# Editing a minibinder against a HicB-like antitoxin

The target is a bacterial HicB-like antitoxin of toxin-antitoxin system domain-containing protein.

Target sequence: MNYLVIIEKVGKDYSAYLPDVPGCLAKGRTKEETLKNIKLSFNVHVQVLEEDGIQLPKPKTEAKYISV

Starting binder: MEELKKKYHKKMMGLIPEIIAEVRKENPELSEPMIKRISQQLELLVTLFVKNPTQRKLDLYSGIIKFLGKMFNVEEETDKLVDAMKEFLKKANN

In silico complex, binder last:
């Protein structure tokens, strides 16, 4: 199962979130660290939902680049 | 029990705007989508905690909230939310 990750440069750092999983977010000093941290955040988020028997939302967001 | 939940739900939800204000101050280049995601995460944790407060949830949720506080340099503000959760759990178990 694959979720889209949005990575944004914020000053010298990076932030990330999953558009399809509200509350799943991370920050890091590099893109690589940020991706590692969003995976950890996702695993913790799964635990939060499981405690109350809530299912993960299905991935549905897609991103495209357009030429302008 | 319902009055206690209502009181602490209001108290905890009221802390979220204060945390967000400090996040903005400490992280001026942070995007509005990221601000919204931080708020959404805190709101979810408050809602689920008030619904069924347990020590297991307190341990898990406080870890998440404290990590957020470190991540965005707002530990003082996020600690107030953790303290409110601890207070609520203590009273709910009484």
């Amino acid at each position: 199962m694959n979720y889209l990750v949005i990575i944004e440069k914020v000053g010298k750092d990076y932030s990330a979130y999953l558009p399809d999983v509200p509350g799943c977010l991370a920050k890091g000093r590099t893109k690589e660290e940020t991706l590692k941290n969003i995976k950890l955040s996702f695993n913790v988020h799964v635990q939060v939902l499981e405690e109350d028997g809530i299912q993960l939302p299905k991935p549905k967001t897609e991103a495209k680049y357009i030429s302008v | 029990m319902e009055e206690l939940k209502k009181k602490y739900h209001k108290k905890m939800m009221g802390l979220i705007p204060e945390i967000i204000a400090e996040v903005r101050k400490e992280n001026p280049e942070l995007s509005e989508p990221m601000i919204k995601r931080i708020s959404q995460q805190l709101e979810l944790l408050v809602t689920l905690f008030v619904k069924n407060p347990t020590q297991r949830k307190l341990d898990l949720y406080s870890g998440i909230i404290k990590f957020l506080g470190k991540m965005f340099n707002v530990e003082e503000e996020t600690d107030k939310l953790v303290d409110a959760m601890k207070e609520f759990l203590k009273k709910a178990n009484n």

All structures here are predicted, and each binding outcome is computed from them rather than measured.

## L60H

Binder L60, in helix 3, rests against target Q47 and V48. With histidine in its place, predicted affinity decreases, and the starting design remains the incumbent, the best so far. The ring only grazes the target helix, and binder R56 loses its salt bridge to target E51. Both losses may contribute in this setting.

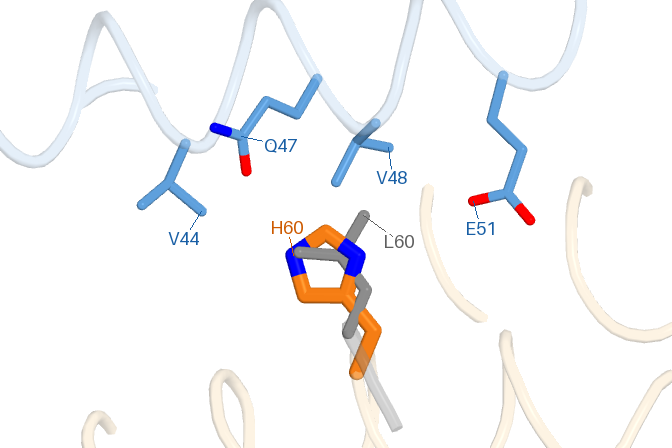
L60H beside target V44, Q47, V48 and E51, with the old side chain gray, the new one orange and target residues blue. These views use one predicted model apiece and draw its polar contacts as dashes; the discussion ignores those that don't recur across predictions.

## E29A and R56Y

Binder loop residue E29 hydrogen-bonds to the backbone of target G11, while R56 in helix 3 pairs with target E51. The double mutant leaves predicted affinity about level and is set aside. Alanine scarcely reaches the target, and tyrosine lies against E51 without a charge pair, suggesting that neither polar link is essential.

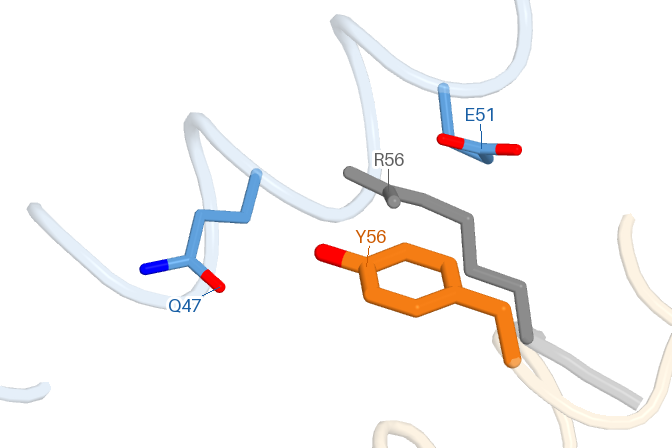
R56Y with target Q47 and E51.

## L45I

In binder helix 2, L45 touches target V48. Exchanging it for its isomer is predicted to destabilize the complex severely, so leucine stays. Isoleucine makes no lasting target contact, and binder P33 and R37 lose interactions farther along the helix. Branching next to the backbone may alter how the whole helix sits.

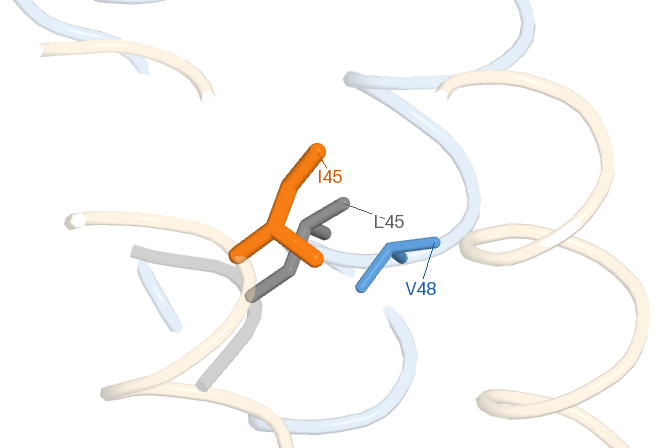
L45I with target V48.

## E29L and K57R

This mutant replaces binder E29, bonded to target G11, and helix 3 residue K57, salt-bridged to target D52. Predicted affinity decreases sharply, and the incumbent stands. Leucine loses the hydrogen bond, yet arginine bridges to target E51 and D52, and binder K51 also pairs with D52. Since the earlier E29A mutant tolerates losing the same bond, the contacts do not explain the drop.

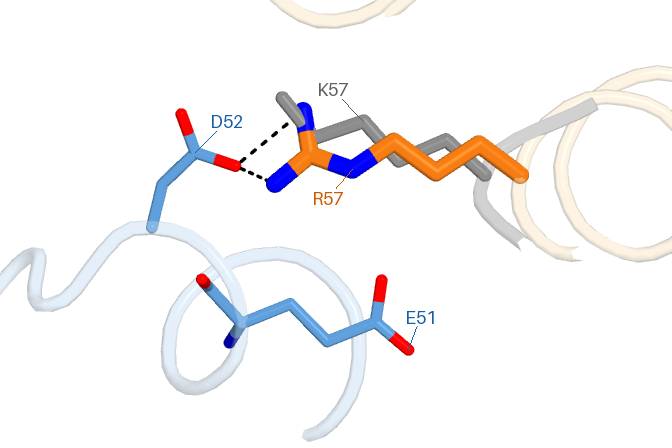
K57R with target E51 and D52.

## S31H, K57Y and L68F

Binder loop residue S31 hydrogen-bonds to target E8, K57 pairs with target D52, and L68 in helix 3 has no stable target partner. Together the edits are predicted to destabilize the complex greatly, and none is kept. The mutant cannot be placed reliably on the target. Lost polar links or crowding by the new rings could be responsible.

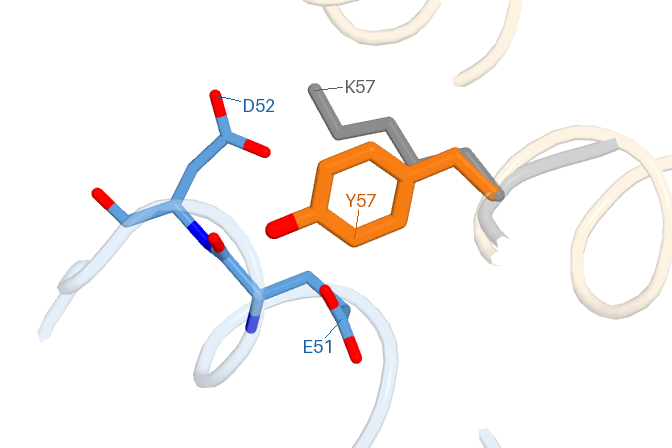
K57Y near target E51 and D52, with the mutant laid onto the incumbent's pose.

## K90A

Binder K90 lies in helix 4 and makes no persistent contact with the target. Trimming it to alanine has little effect on predicted affinity, and the incumbent is retained. Alanine is equally uninvolved, as expected for a position outside the interface.

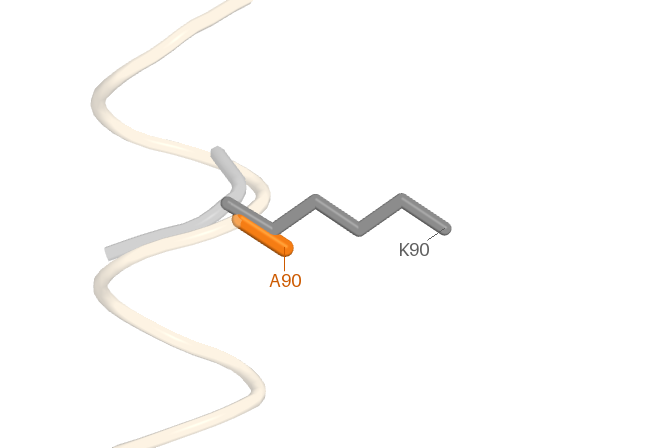
K90A, with no target residue near enough to draw.

## P33G and Q41K

Both edits fall in binder helix 2, where P33 leans on target Y17 and Q41 touches target G23 and bonds to its backbone. Predicted affinity increases, making this mutant the incumbent. Lysine keeps the G23 interactions and adds a hydrogen bond to target H45, while binder M34 gains target A16. Glycine leaves Y17, and binder R37 and M71 lose hydrogen bonds to target P19 and K27. Lysine's reach or the removal of proline's backbone constraint may help, but the two cannot be separated.

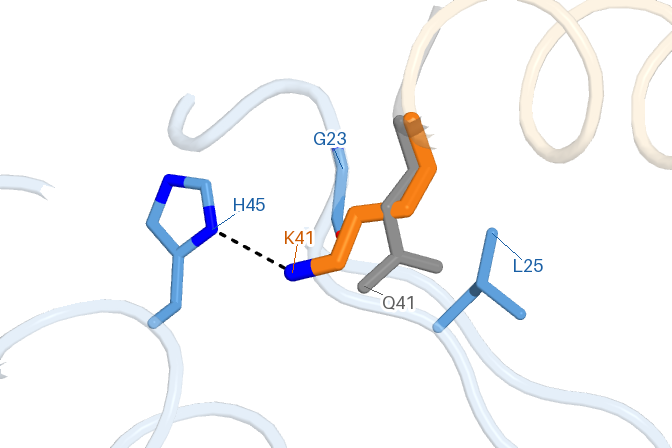
Q41K with target G23, L25 and H45.

## L44R, L48H and M71K

In binder helix 2, L44 skims target H45 and L48 sits against target D52 and I54; in helix 3, M71 covers target A26 and K27. The triple mutant brings a large decrease in predicted affinity and is discarded. No dependable bound arrangement emerges. Making these hydrophobic positions polar all at once may cost too much packing.

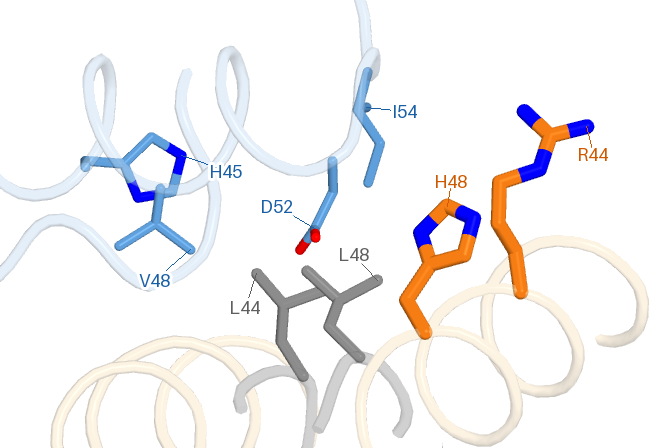
L48H and L44R with target H45, V48, D52 and I54.

## L60H with G33 and K41 present

Histidine again replaces binder L60, which still contacts target Q47 and V48. Predicted affinity is essentially unchanged, and the incumbent keeps leucine. The ring again makes only glancing contact, but the salt bridge from binder R56 to target E51 survives, and binder R37 regains its bond to target P19. The cost of this edit apparently depends on the rest of the interface.

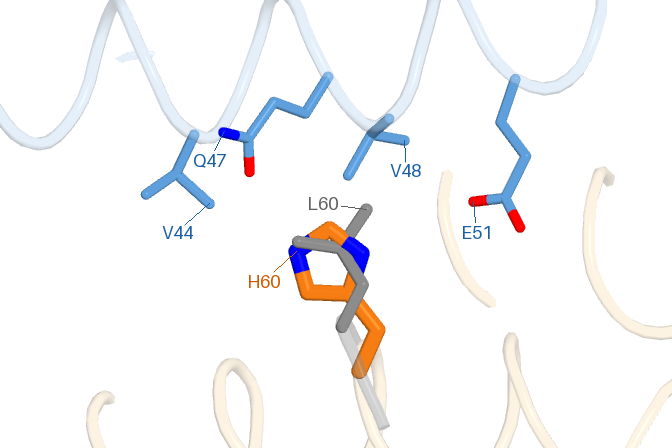
L60H with target V44, Q47, V48 and E51.

## L48Q, R56F and L60Y

Binder L48 meets target D52 and I54, R56 pairs with target E51, and L60 touches target Q47 and V48. Replacing all three is predicted to destabilize the complex strongly, so the incumbent holds. The mutant's placement is too uncertain to assign contacts. As with L48H, a polar residue at binder position 48 accompanies a large loss, though neither mutant isolates it.

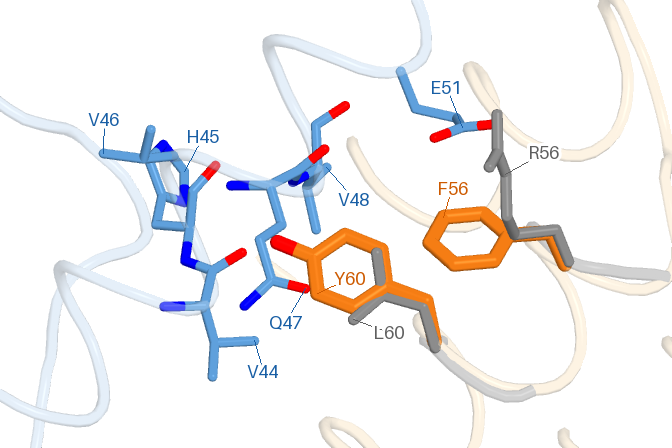
L60Y and R56F laid onto the incumbent's pose, near target V44, Q47, V48 and E51.

## K41I

Binder K41 hydrogen-bonds to target H45 and the backbone of target G23. When isoleucine replaces it, predicted affinity decreases, and lysine is retained. Isoleucine still touches G23, but its hydrocarbon side chain can form neither bond. This single edit suggests that the site prefers a long hydrogen-bond donor, as both glutamine and lysine are.

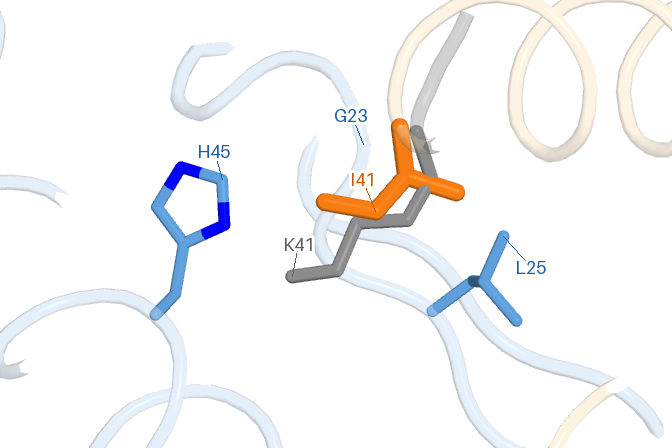
K41I with target G23, L25 and H45.

## L44I, K51M and R56H

Binder helix 2 residues L44 and K51 lightly brush target H45 and D52, respectively, while R56 pairs with target E51. This mutant is predicted neither to stabilize nor to destabilize the complex appreciably, and is not carried forward. Isoleucine reaches target P22, methionine rests on D52, and histidine hydrogen-bonds to E51. These gains may offset the lost salt bridge and some lost packing elsewhere.

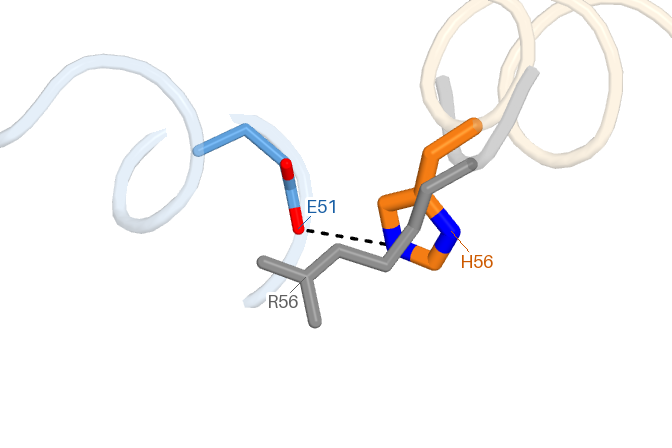
R56H with target E51.

## E29M, L60W and M71D

Binder E29 bonds to target G11, L60 lies on target Q47 and V48, and M71 contacts target A26 and K27. The combination is predicted to stabilize the complex and becomes the incumbent.

Methionine settles against G11, and tryptophan takes over leucine's partners. Aspartate touches K27 and restores a backbone hydrogen bond there. Binder R37 engages target P19, G23 and L25, although K41 loses its bond to target H45. Tryptophan's broad face or a negative charge near target K27 could help, but no edit can be credited alone.

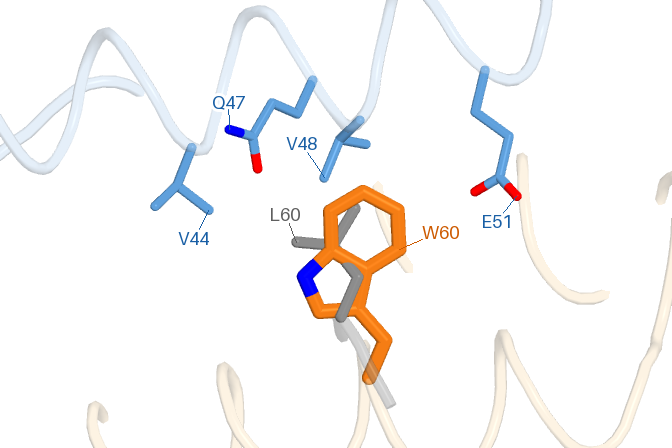
L60W with target V44, Q47, V48 and E51.

## Q40S and W60S

Binder Q40, in helix 2, touches target P22 and bonds to the G23 backbone; W60 covers target Q47 and V48. Shrinking both to serine decreases predicted affinity, and neither edit is kept. S40 still meets P22 but loses the bond, S60 falls out of contact, and binder R56 loses its salt bridge. Serine is probably too short at one or both sites.

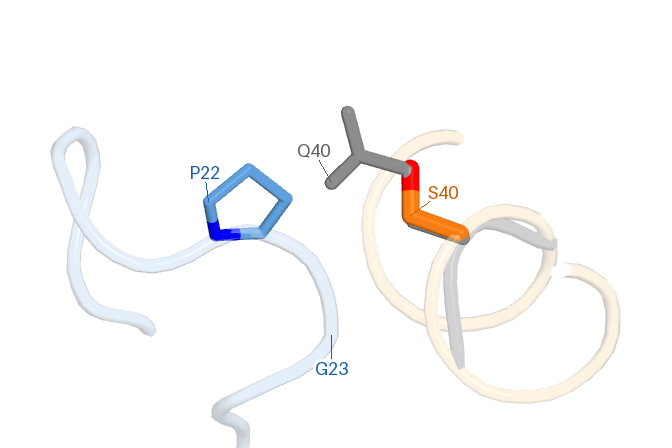
Q40S with target P22 and G23.

## I38V

Binder I38, in helix 2, presses against target L25. With the smaller valine, predicted affinity hardly moves, and the incumbent stays. Valine preserves the L25 contact, so isoleucine's extra carbon seems to add little.

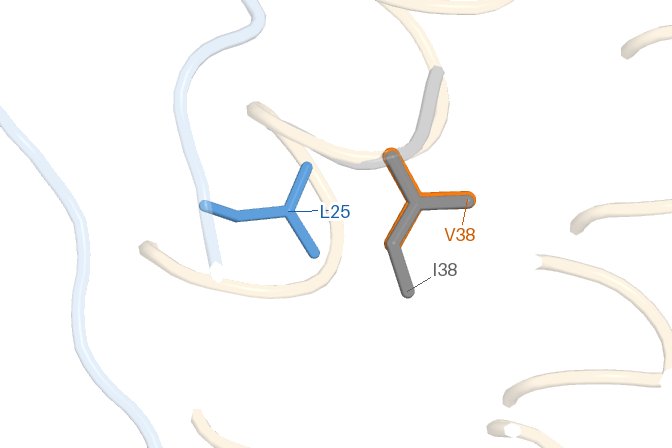
I38V with target L25.

## L30V, I38W and I64H

Binder L30 in the loop, I38 in helix 2 and I64 in helix 3 contact target V10, L25 and V44, respectively. Predicted affinity decreases steeply for this mutant, which is dropped. Valine scarcely reaches V10, while tryptophan and histidine keep their partners, and binder R37 and Q40 lose bonds to the target backbone. Poorer shape matching, or a polar ring against nonpolar V44, may account for the loss.

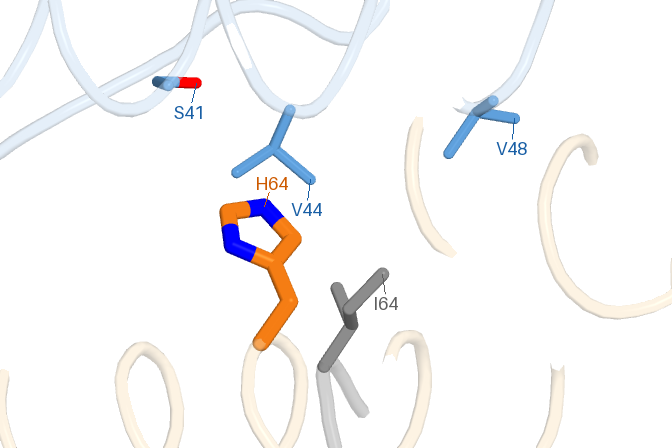
I64H with target S41, V44 and V48.

## R37T

Binder R37, in helix 2, lies across target Y17, G23 and L25 and hydrogen-bonds to the P19 backbone. Threonine here is predicted to stabilize the complex, and the mutant becomes the incumbent. It gives up the bond, retains the other contacts and adds target C24. A compact side chain may fit this patch more closely while avoiding the cost of partly burying a charge.

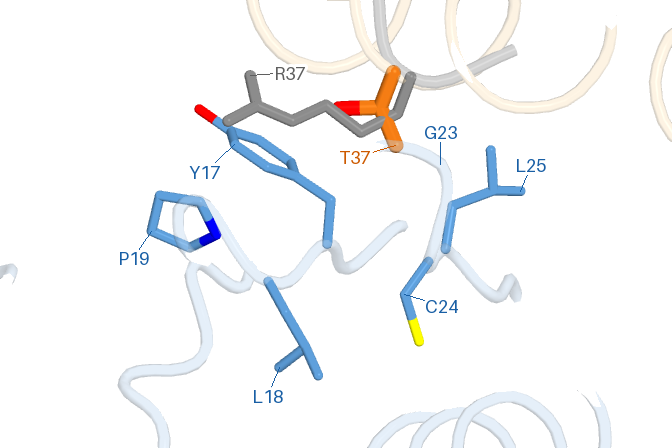
R37T with target Y17, L18, P19, G23, C24 and L25.

## The resulting design

The best design carries E29M, P33G, R37T, Q41K, L60W and M71D, and its predicted affinity is far above that of the start.

Final binder: MEELKKKYHKKMMGLIPEIIAEVRKENPMLSEGMIKTISQKLELLVTLFVKNPTQRKLDWYSGIIKFLGKDFNVEEETDKLVDAMKEFLKKANN

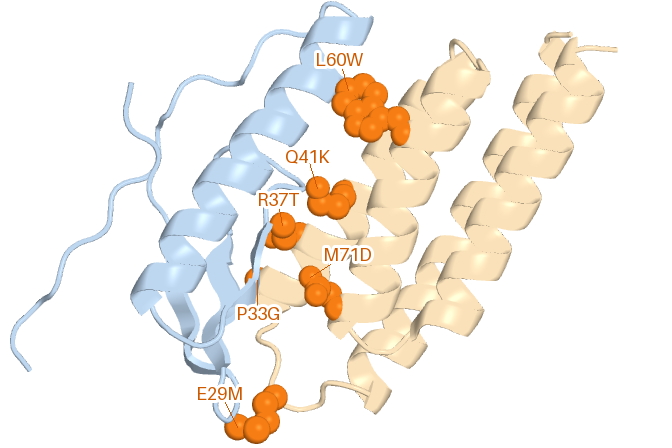
The whole final complex, with the target pale blue, the binder pale orange and side chains that differ from the start as orange spheres.

## What the target wants from a binder

Around target Y17 and G23 to L25, the predictions favor close packing from binder M34, a compact T37, isoleucine or valine at 38, and F72. They also favor a long donor at binder position 41 that reaches the target G23 backbone. Nearby, binder M29, L30 and S31 meet target G11, V10 and E8, and binder D71 meets target K27, though their separate contributions are untested.

Along the target helix bearing V48, the predictions favor leucine at binder position 45, even though it has no steady target contact in the final model. Grouped edits also point to a hydrophobic residue at 48 and a large one, such as tryptophan, at 60. Binder R56 and K57 pair with target E51 and D52. Position 56 tolerates substitutes, whereas both mutants that alter 57, each with other edits, lose much predicted affinity.

The predictions argue against isoleucine at binder positions 41 and 45, shortening 40 and 60 together, and making several hydrophobic interface positions polar at once. Extra salt bridges or hydrogen bonds do not by themselves guarantee higher predicted affinity.